Designing a nanobody against a Dabb family protein from Aeromonas simiae

Target sequence: MIRQILLIEFAPATQSAEVAALRSAFLALPRQVPGVLSVECGIGDRPQEQGFSHSVLLTFADEAARLRCLNHPDRLALEAQLSRCTSRLAVFDYTLYPDDRVGTEQGG

Starting nanobody, numbered sequentially rather than by an antibody scheme: QVQLQESGGGLVQAGGSLRLSCAASGNISGIKVMGWYRQAPGKEREFVAAIATNGTTNYADSVKGRFTISRDNAKNTVYLQMNSLKPEDTAVYYCASGLREYWGQGTQVTVSS

The predicted pose of the binder on its target:
Amino acid sequence: MIRQILLIEFAPATQSAEVAALRSAFLALPRQVPGVLSVECGIGDRPQEQGFSHSVLLTFADEAARLRCLNHPDRLALEAQLSRCTSRLAVFDYTLYPDDRVGTEQGG
Amino acid sequence: QVQLQESGGGLVQAGGSLRLSCAASGNISGIKVMGWYRQAPGKEREFVAAIATNGTTNYADSVKGRFTISRDNAKNTVYLQMNSLKPEDTAVYYCASGLREYWGQGTQVTVSS
Repeated sequence: MIRQILLIEFAPATQSAEVAALRSAFLALPRQVPGVLSVECGIGDRPQEQGFSHSVLLTFADEAARLRCLNHPDRLALEAQLSRCTSRLAVFDYTLYPDDRVGTEQGG
Repeated sequence: QVQLQESGGGLVQAGGSLRLSCAASGNISGIKVMGWYRQAPGKEREFVAAIATNGTTNYADSVKGRFTISRDNAKNTVYLQMNSLKPEDTAVYYCASGLREYWGQGTQVTVSS
């Protein structure tokens, strides 16, 4: 499995409708792209110490699924919008091996 | 590793035109959006324009109608055509990947009145 983490600070002029549209587009990706297993969108609910206010966590089945997502028209539109409406953006992609996680009573 | 190299900056009279280029090299297969940002002295870096591999574009309101972003996918190069330049367009222009993983070194654009 492959994970992608995005940390987002929106530009001050970004409207709430733009934020909502980005959220909806991210959450739609699992239905549109084979092998996108999950998408989680978070809003920071603590004092913002590093300026980021929002997060996205994507989980892909494998590298082929990640590449299908990155080439998908809806993902391309998302990335172009992120370029426009964010003042800061950090991204981190990694392979999640079985030994990299420990859960408690959680079903997959 | 990815390298982004800007070119085409310089000094131009108000009302003039410049064309910036950004050549991307290295392992660029994951980079699907490229953008231009600019920073004037004493100001925060601001978005100018972005283009996706499928041709989808976005522009800052301050440059719409004057600037055009384009790309040559075969050359992995993105262009910014800047027309009707104004003194307020004076800045260092940076090329960046859409997720801001990679940045160029910047190219100076100076528009004299």

All structures and changes in binding described here are a computer model's predictions, not measurements.

1. Q: What happens with V to M at position 33, in the binder's CDR1? A: The predicted effect is strongly negative. V33 rests against the target's helical residues E79 and A80, whereas the mutant has no reliable placement on the target. Methionine is also hydrophobic but longer, so space may be the problem. The starting sequence remains the working design.

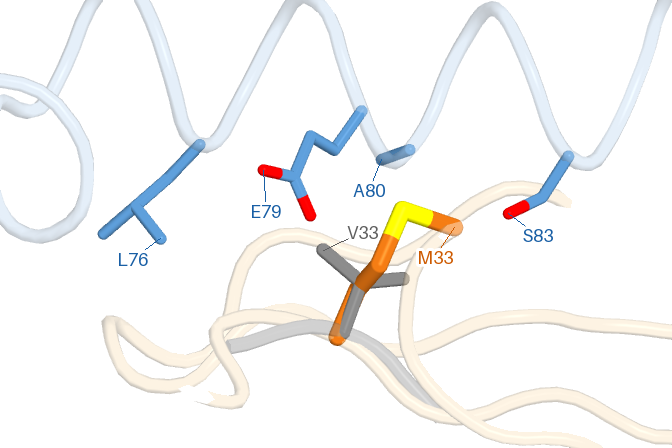
V to M at position 33, laid onto the earlier pose near target L76, E79, A80 and S83, with the old side chain gray, the new one orange and target residues blue. In every panel, a dashed line is a polar contact in that particular model; the text goes by what most predictions agree on, which may be fewer bonds.

2. Q: What does N to E at position 58, in CDR2, do? A: The modelled interface improves. N58 hydrogen-bonds to the backbone of target A80 and lies against R84. E58 gives up that bond but packs along target A80, Q81 and R84 and forms a salt bridge with R84. Pairing a negative side chain with this arginine probably explains the gain. The mutant becomes the working design.

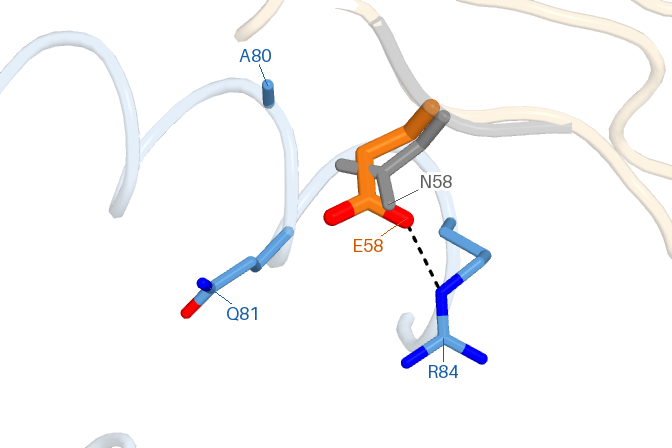
N to E at position 58, with target A80, Q81 and R84.

3. Q: How does the binder fare with I to L at position 31, T to I at 53 and N to V at 54? A: The combination is predicted to be very damaging. Beforehand, I31 in CDR1 has no lasting contact, while in CDR2 T53 grazes target L76 and N54 packs against it. Hydrophobic side chains might seem suited to a leucine, yet the model cannot dock this mutant with confidence. No single replacement can be blamed, and none is kept.

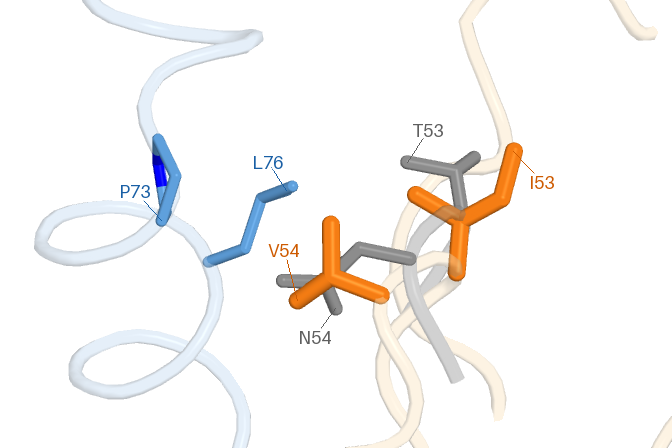
N to V at position 54 and T to I at 53, with target P73 and L76.

4. Q: What follows from Y to R at position 59 with R to G at 100? A: The modelled interface deteriorates sharply. In CDR3, R100 hydrogen-bonds to target loop residue T86, including its backbone, but G100 has no side chain and holds no steady contact. In CDR2, R59 makes a backbone hydrogen bond to target R84, which Y59 only brushes, while binder E58 stops packing on R84. Losing the T86 bonds is a plausible cause, though it is not isolated. The working design stays.

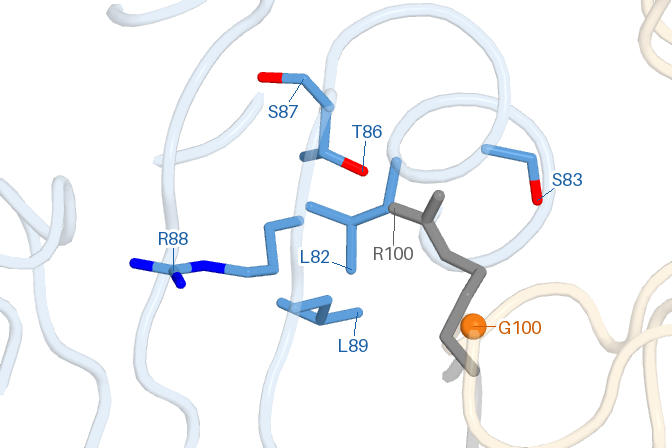
R to G at position 100, with target L82, S83, T86, S87, R88 and L89.

5. Q: What about V to H at position 33? A: The predicted effect is heavily negative. The binder moves to a different pose: where V33 sits on target E79 and A80, H33 hydrogen-bonds to E63 and R66 and packs against them and L67. Together with the methionine result, this suggests that the original site has little room for anything larger than valine. V33 is retained.

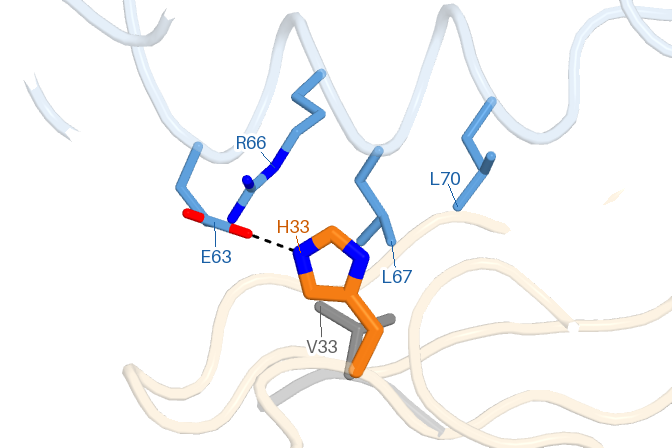
V to H at position 33, with the old binder laid onto the new pose near target E63, R66, L67 and L70.

6. Q: What comes of T to F at position 53, Y to D at 59 and R to T at 100? A: The set is predicted to be highly damaging. F53 loses the light touch that T53 has on target L76, and D59 makes a backbone hydrogen bond to target R84. T100 no longer bonds to target T86. Threonine is polar but may be too short to reach, which would fit the glycine result, although both mutants carry other replacements. All three are dropped.

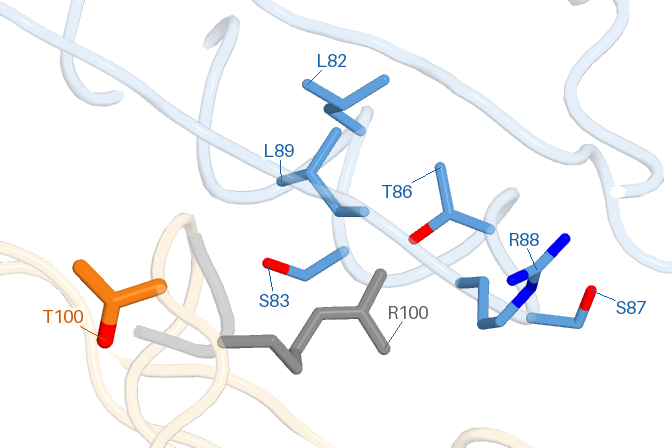
R to T at position 100, with target L82, S83, T86, S87, R88 and L89.

7. Q: How do K to Y at position 32, in CDR1, and G to S at 98, in CDR3, work together? A: The modelled interface deteriorates greatly. K32 packs on target L70 and L76 and hydrogen-bonds to N71, while Y32 keeps only L70. G98 makes a backbone hydrogen bond to target S83, but S98 merely skims L70. The bond from binder framework residue Y37 to the S83 backbone disappears, as does the E58 salt bridge. The binder appears displaced, perhaps by the added side chain at 98, but the two effects cannot be separated. Neither replacement is carried forward.

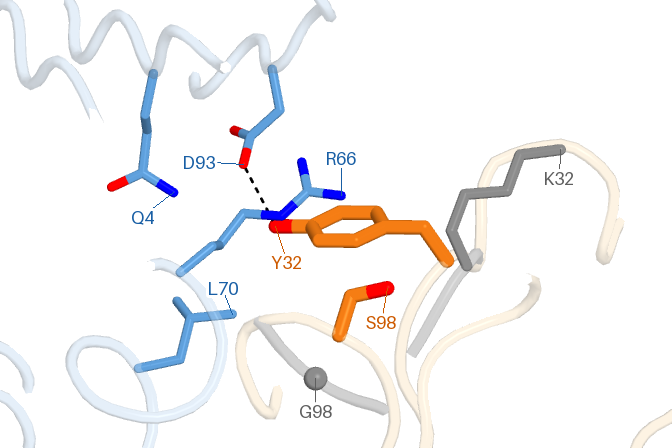
K to Y at position 32 and G to S at 98, with the old binder laid onto the new pose near target Q4, R66, L70 and D93.

8. Q: What is the effect of Y to I at position 59 with L to V at 99? A: The pair is predicted to be advantageous. I59, like Y59, only brushes target R84. In CDR3, V99 keeps the hydrophobic contact with target strand residues L89 and V91 but lacks the reach of L99 to E79. These contacts do not explain the gain. Both replacements enter the working design.

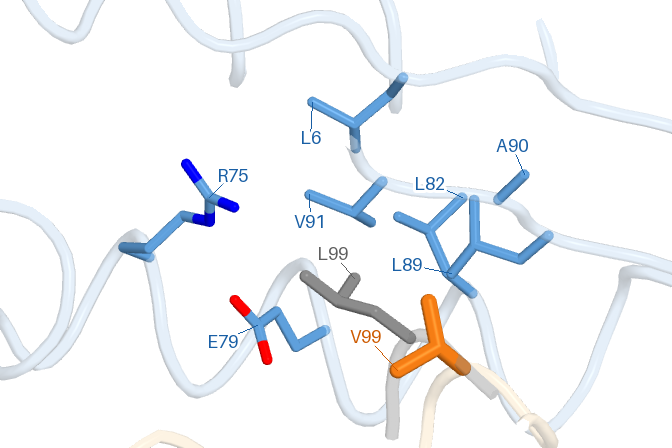
L to V at position 99, with target L6, R75, E79, L82, L89, A90 and V91.

9. Q: What happens with K to N at position 32, E to I at 58 and V to M at 99? A: The predicted effect is strongly negative. N32 keeps the contacts with target N71 and L76 and adds a hydrogen bond to the L70 backbone. M99 extends beyond target L89 and V91 to L6, E79 and L82. However, uncharged I58 packs where E58 does without the salt bridge to target R84, and binder V33 and T56 lose target A80 and A77, respectively. These losses may outweigh the new contacts. The working design is unchanged.

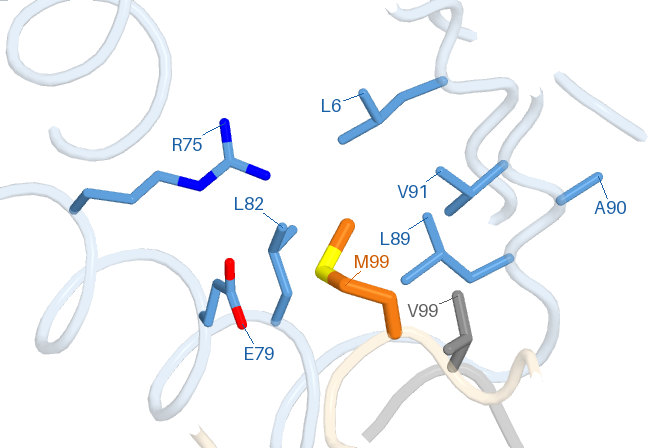
V to M at position 99, with target L6, R75, E79, L82, L89, A90 and V91.

10. Q: What do K to Y at position 32, V to L at 99 and R to Q at 100 do together? A: The predicted effect is positive. Y32 trades the lysine's hydrogen bond to target N71 for ring packing across L70, N71 and L76, and binder T53 now bonds to N71. L99 regains target E79. Q100 loses the bond to the backbone of target T86 but still hydrogen-bonds to that residue and also packs on L89. Binder V33 gains target L76, and E101 gains V91. Broader packing probably helps, though the credit is shared. Since Y32 fits here, S98 becomes the likelier culprit in mutant 7. This is the new working design.

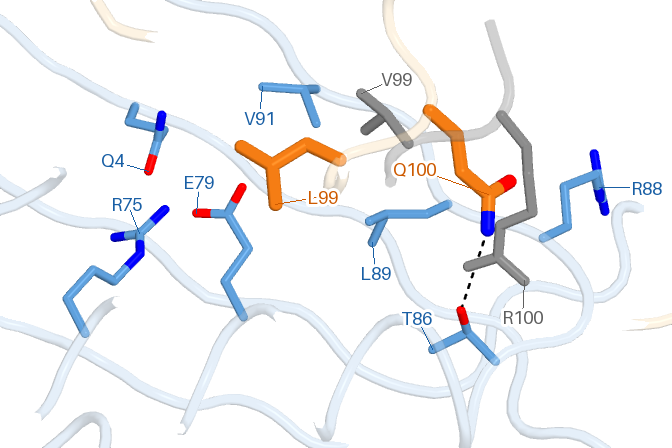
V to L at position 99 and R to Q at 100, with target Q4, R75, E79, T86, R88, L89 and V91.

11. Q: What does Y to W at position 32 bring? A: The modelled interface deteriorates markedly. W32 covers target L70, N71 and L76 as tyrosine does, reaches L67 too, and hydrogen-bonds to N71. Meanwhile, binder T53 loses its own bond to N71. The larger ring may disturb the fit of the neighbouring CDR2, so touching more of the target need not help. Y32 stays.

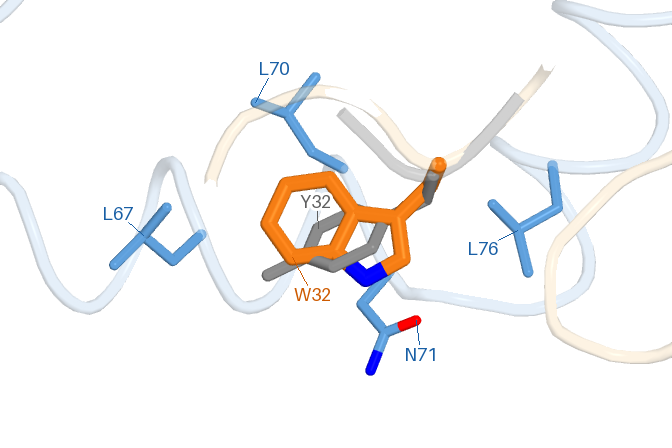
Y to W at position 32, with target L67, L70, N71 and L76.

12. Q: How about G to L at position 30, Y to L at 32 and I to Q at 59? A: The combination is predicted to be severely damaging. In CDR1, L30 skims target R66 as well as the L67 and L70 that G30 grazes, and L32 packs on the same residues as Y32. Q59 is as marginal on target R84 as I59. Yet binder T53 again loses its bond to target N71, and L99 leaves target L89, suggesting a shift in how the binder sits. The mutant is set aside.

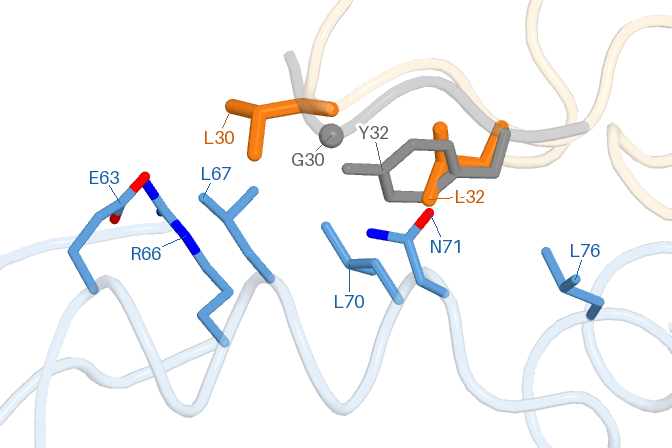
Y to L at position 32 and G to L at 30, with target E63, R66, L67, L70, N71 and L76.

13. Q: What results from E to A at position 58 with G to W at 98? A: The predicted effect is very negative, and no dependable pose emerges. Alanine cannot make the salt bridge that E58 forms with target R84. Tryptophan adds great bulk where the G98 backbone comes close enough to bond to target S83. Either could be responsible, and the working design keeps E58 and G98.

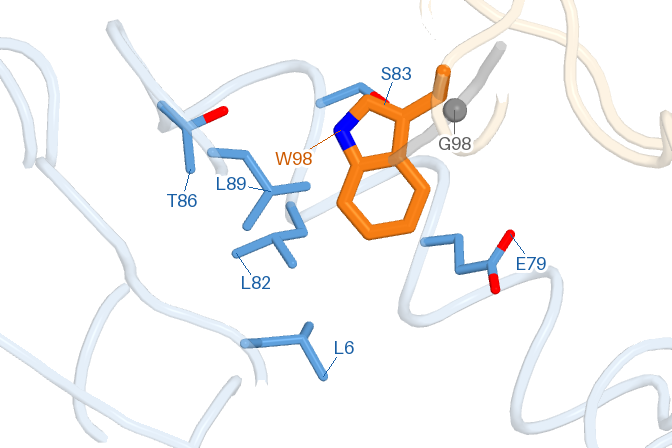
G to W at position 98, with target L6, E79, L82, S83, T86 and L89.

14. Q: What happens with A to F at position 52 and I to R at 59, both in CDR2? A: The pair is predicted to be highly damaging, leaving the binder's placement uncertain. Small A52 packs directly on target L76, where a phenyl ring may not fit. R59 also brings a positive charge near target R84, which I59 just touches. Arginine here accompanies a large loss in mutant 4 as well, so the blame remains open. Neither replacement is adopted.

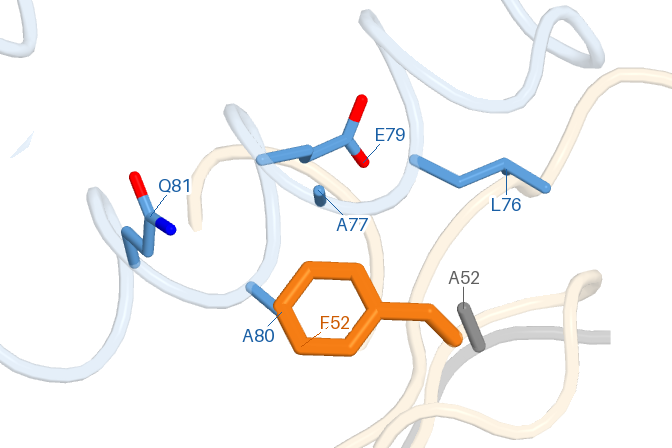
A to F at position 52, laid onto the earlier pose near target L76, A77, E79, A80 and Q81.

15. Q: How does the binder respond to Y to K at position 32 with T to N at 53? A: The modelled interface deteriorates substantially. K32 packs on target L70 and L76 and hydrogen-bonds to N71, while N53 loses the threonine's bond to N71 and only grazes L76. Binder V33 also loses L76, although I59 gains a backbone hydrogen bond to target R84. As in mutants 11 and 12, this suggests that Y32 and T53 work as a pair around N71. Both are retained.

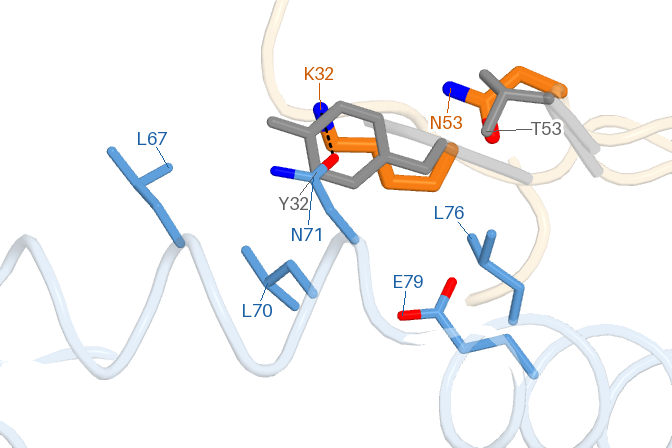
Y to K at position 32 and T to N at 53, with target L67, L70, N71, L76 and E79.

16. Q: What follows from I to Q at position 59, G to H at 98 and E to M at 101? A: The predicted effect is strongly negative, with no trustworthy pose. In the working design, I59 brushes target R84, G98 bonds to S83 through its backbone, and E101 in CDR3 packs on V91. Serine, tryptophan and histidine at 98 all accompany large losses, which points to crowding, though none is tested alone. The mutant is discarded.

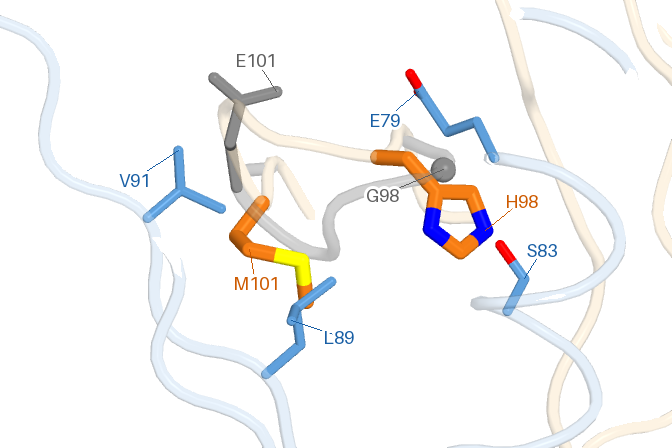
G to H at position 98 and E to M at 101, laid onto the earlier pose near target E79, S83, L89 and V91.

17. Q: What does I to T at position 28, in CDR1, do? A: It is predicted to be tolerated, with essentially no change. Neither I28 nor T28 stays in contact with the target, which probably explains why swapping a hydrophobic side chain for a polar one matters so little. The working design keeps I28.

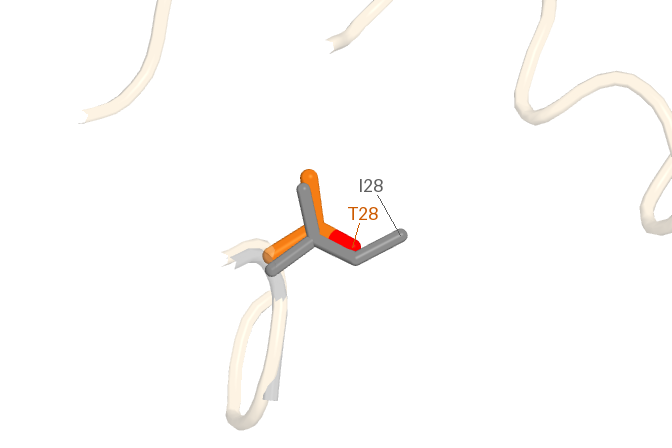
I to T at position 28, with no target residue near enough to be drawn.

The best design overall is mutant 10, which has a confidently modelled interface and is predicted to be far better than the start. It carries K to Y at position 32, N to E at 58, Y to I at 59 and R to Q at 100.

Final sequence: QVQLQESGGGLVQAGGSLRLSCAASGNISGIYVMGWYRQAPGKEREFVAAIATNGTTEIADSVKGRFTISRDNAKNTVYLQMNSLKPEDTAVYYCASGLQEYWGQGTQVTVSS

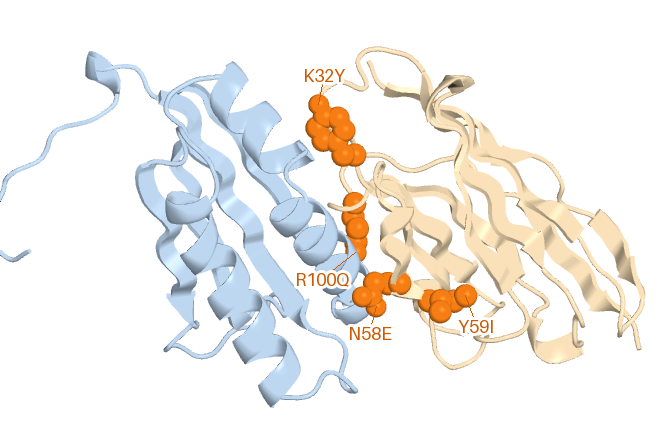
The whole final complex, with the target pale blue, the binder pale orange and the side chains that differ from the start as orange spheres.

Against this target, the predictions favor a binder that covers the helical surface from L70 to R84 and reaches the neighbouring strand. At one end, they favor tyrosine at binder position 32, lying across target L70, N71 and L76, with T53 hydrogen-bonding to N71. In the middle, they favor compact side chains, V33 and A52, against target L76, supported by binder N54 and by T56 on target A77. At the other end, they favor an acidic residue, E58, paired with target R84, while framework F47 packs on S83 and R84.

In CDR3, the predictions favor glycine at 98 for the backbone bond to target S83, and leucine or valine at 99 against hydrophobic L89 and V91, with binder E101 also on V91. Position 100 appears to need a long polar side chain, glutamine or arginine, that can reach target T86.

The clearest things to avoid, each tested alone, are methionine or histidine at binder position 33 and tryptophan at 32. Mutants with several replacements also argue, less directly, against bulk at 52 or 98, a short side chain at 100, and removal of the negative charge at 58.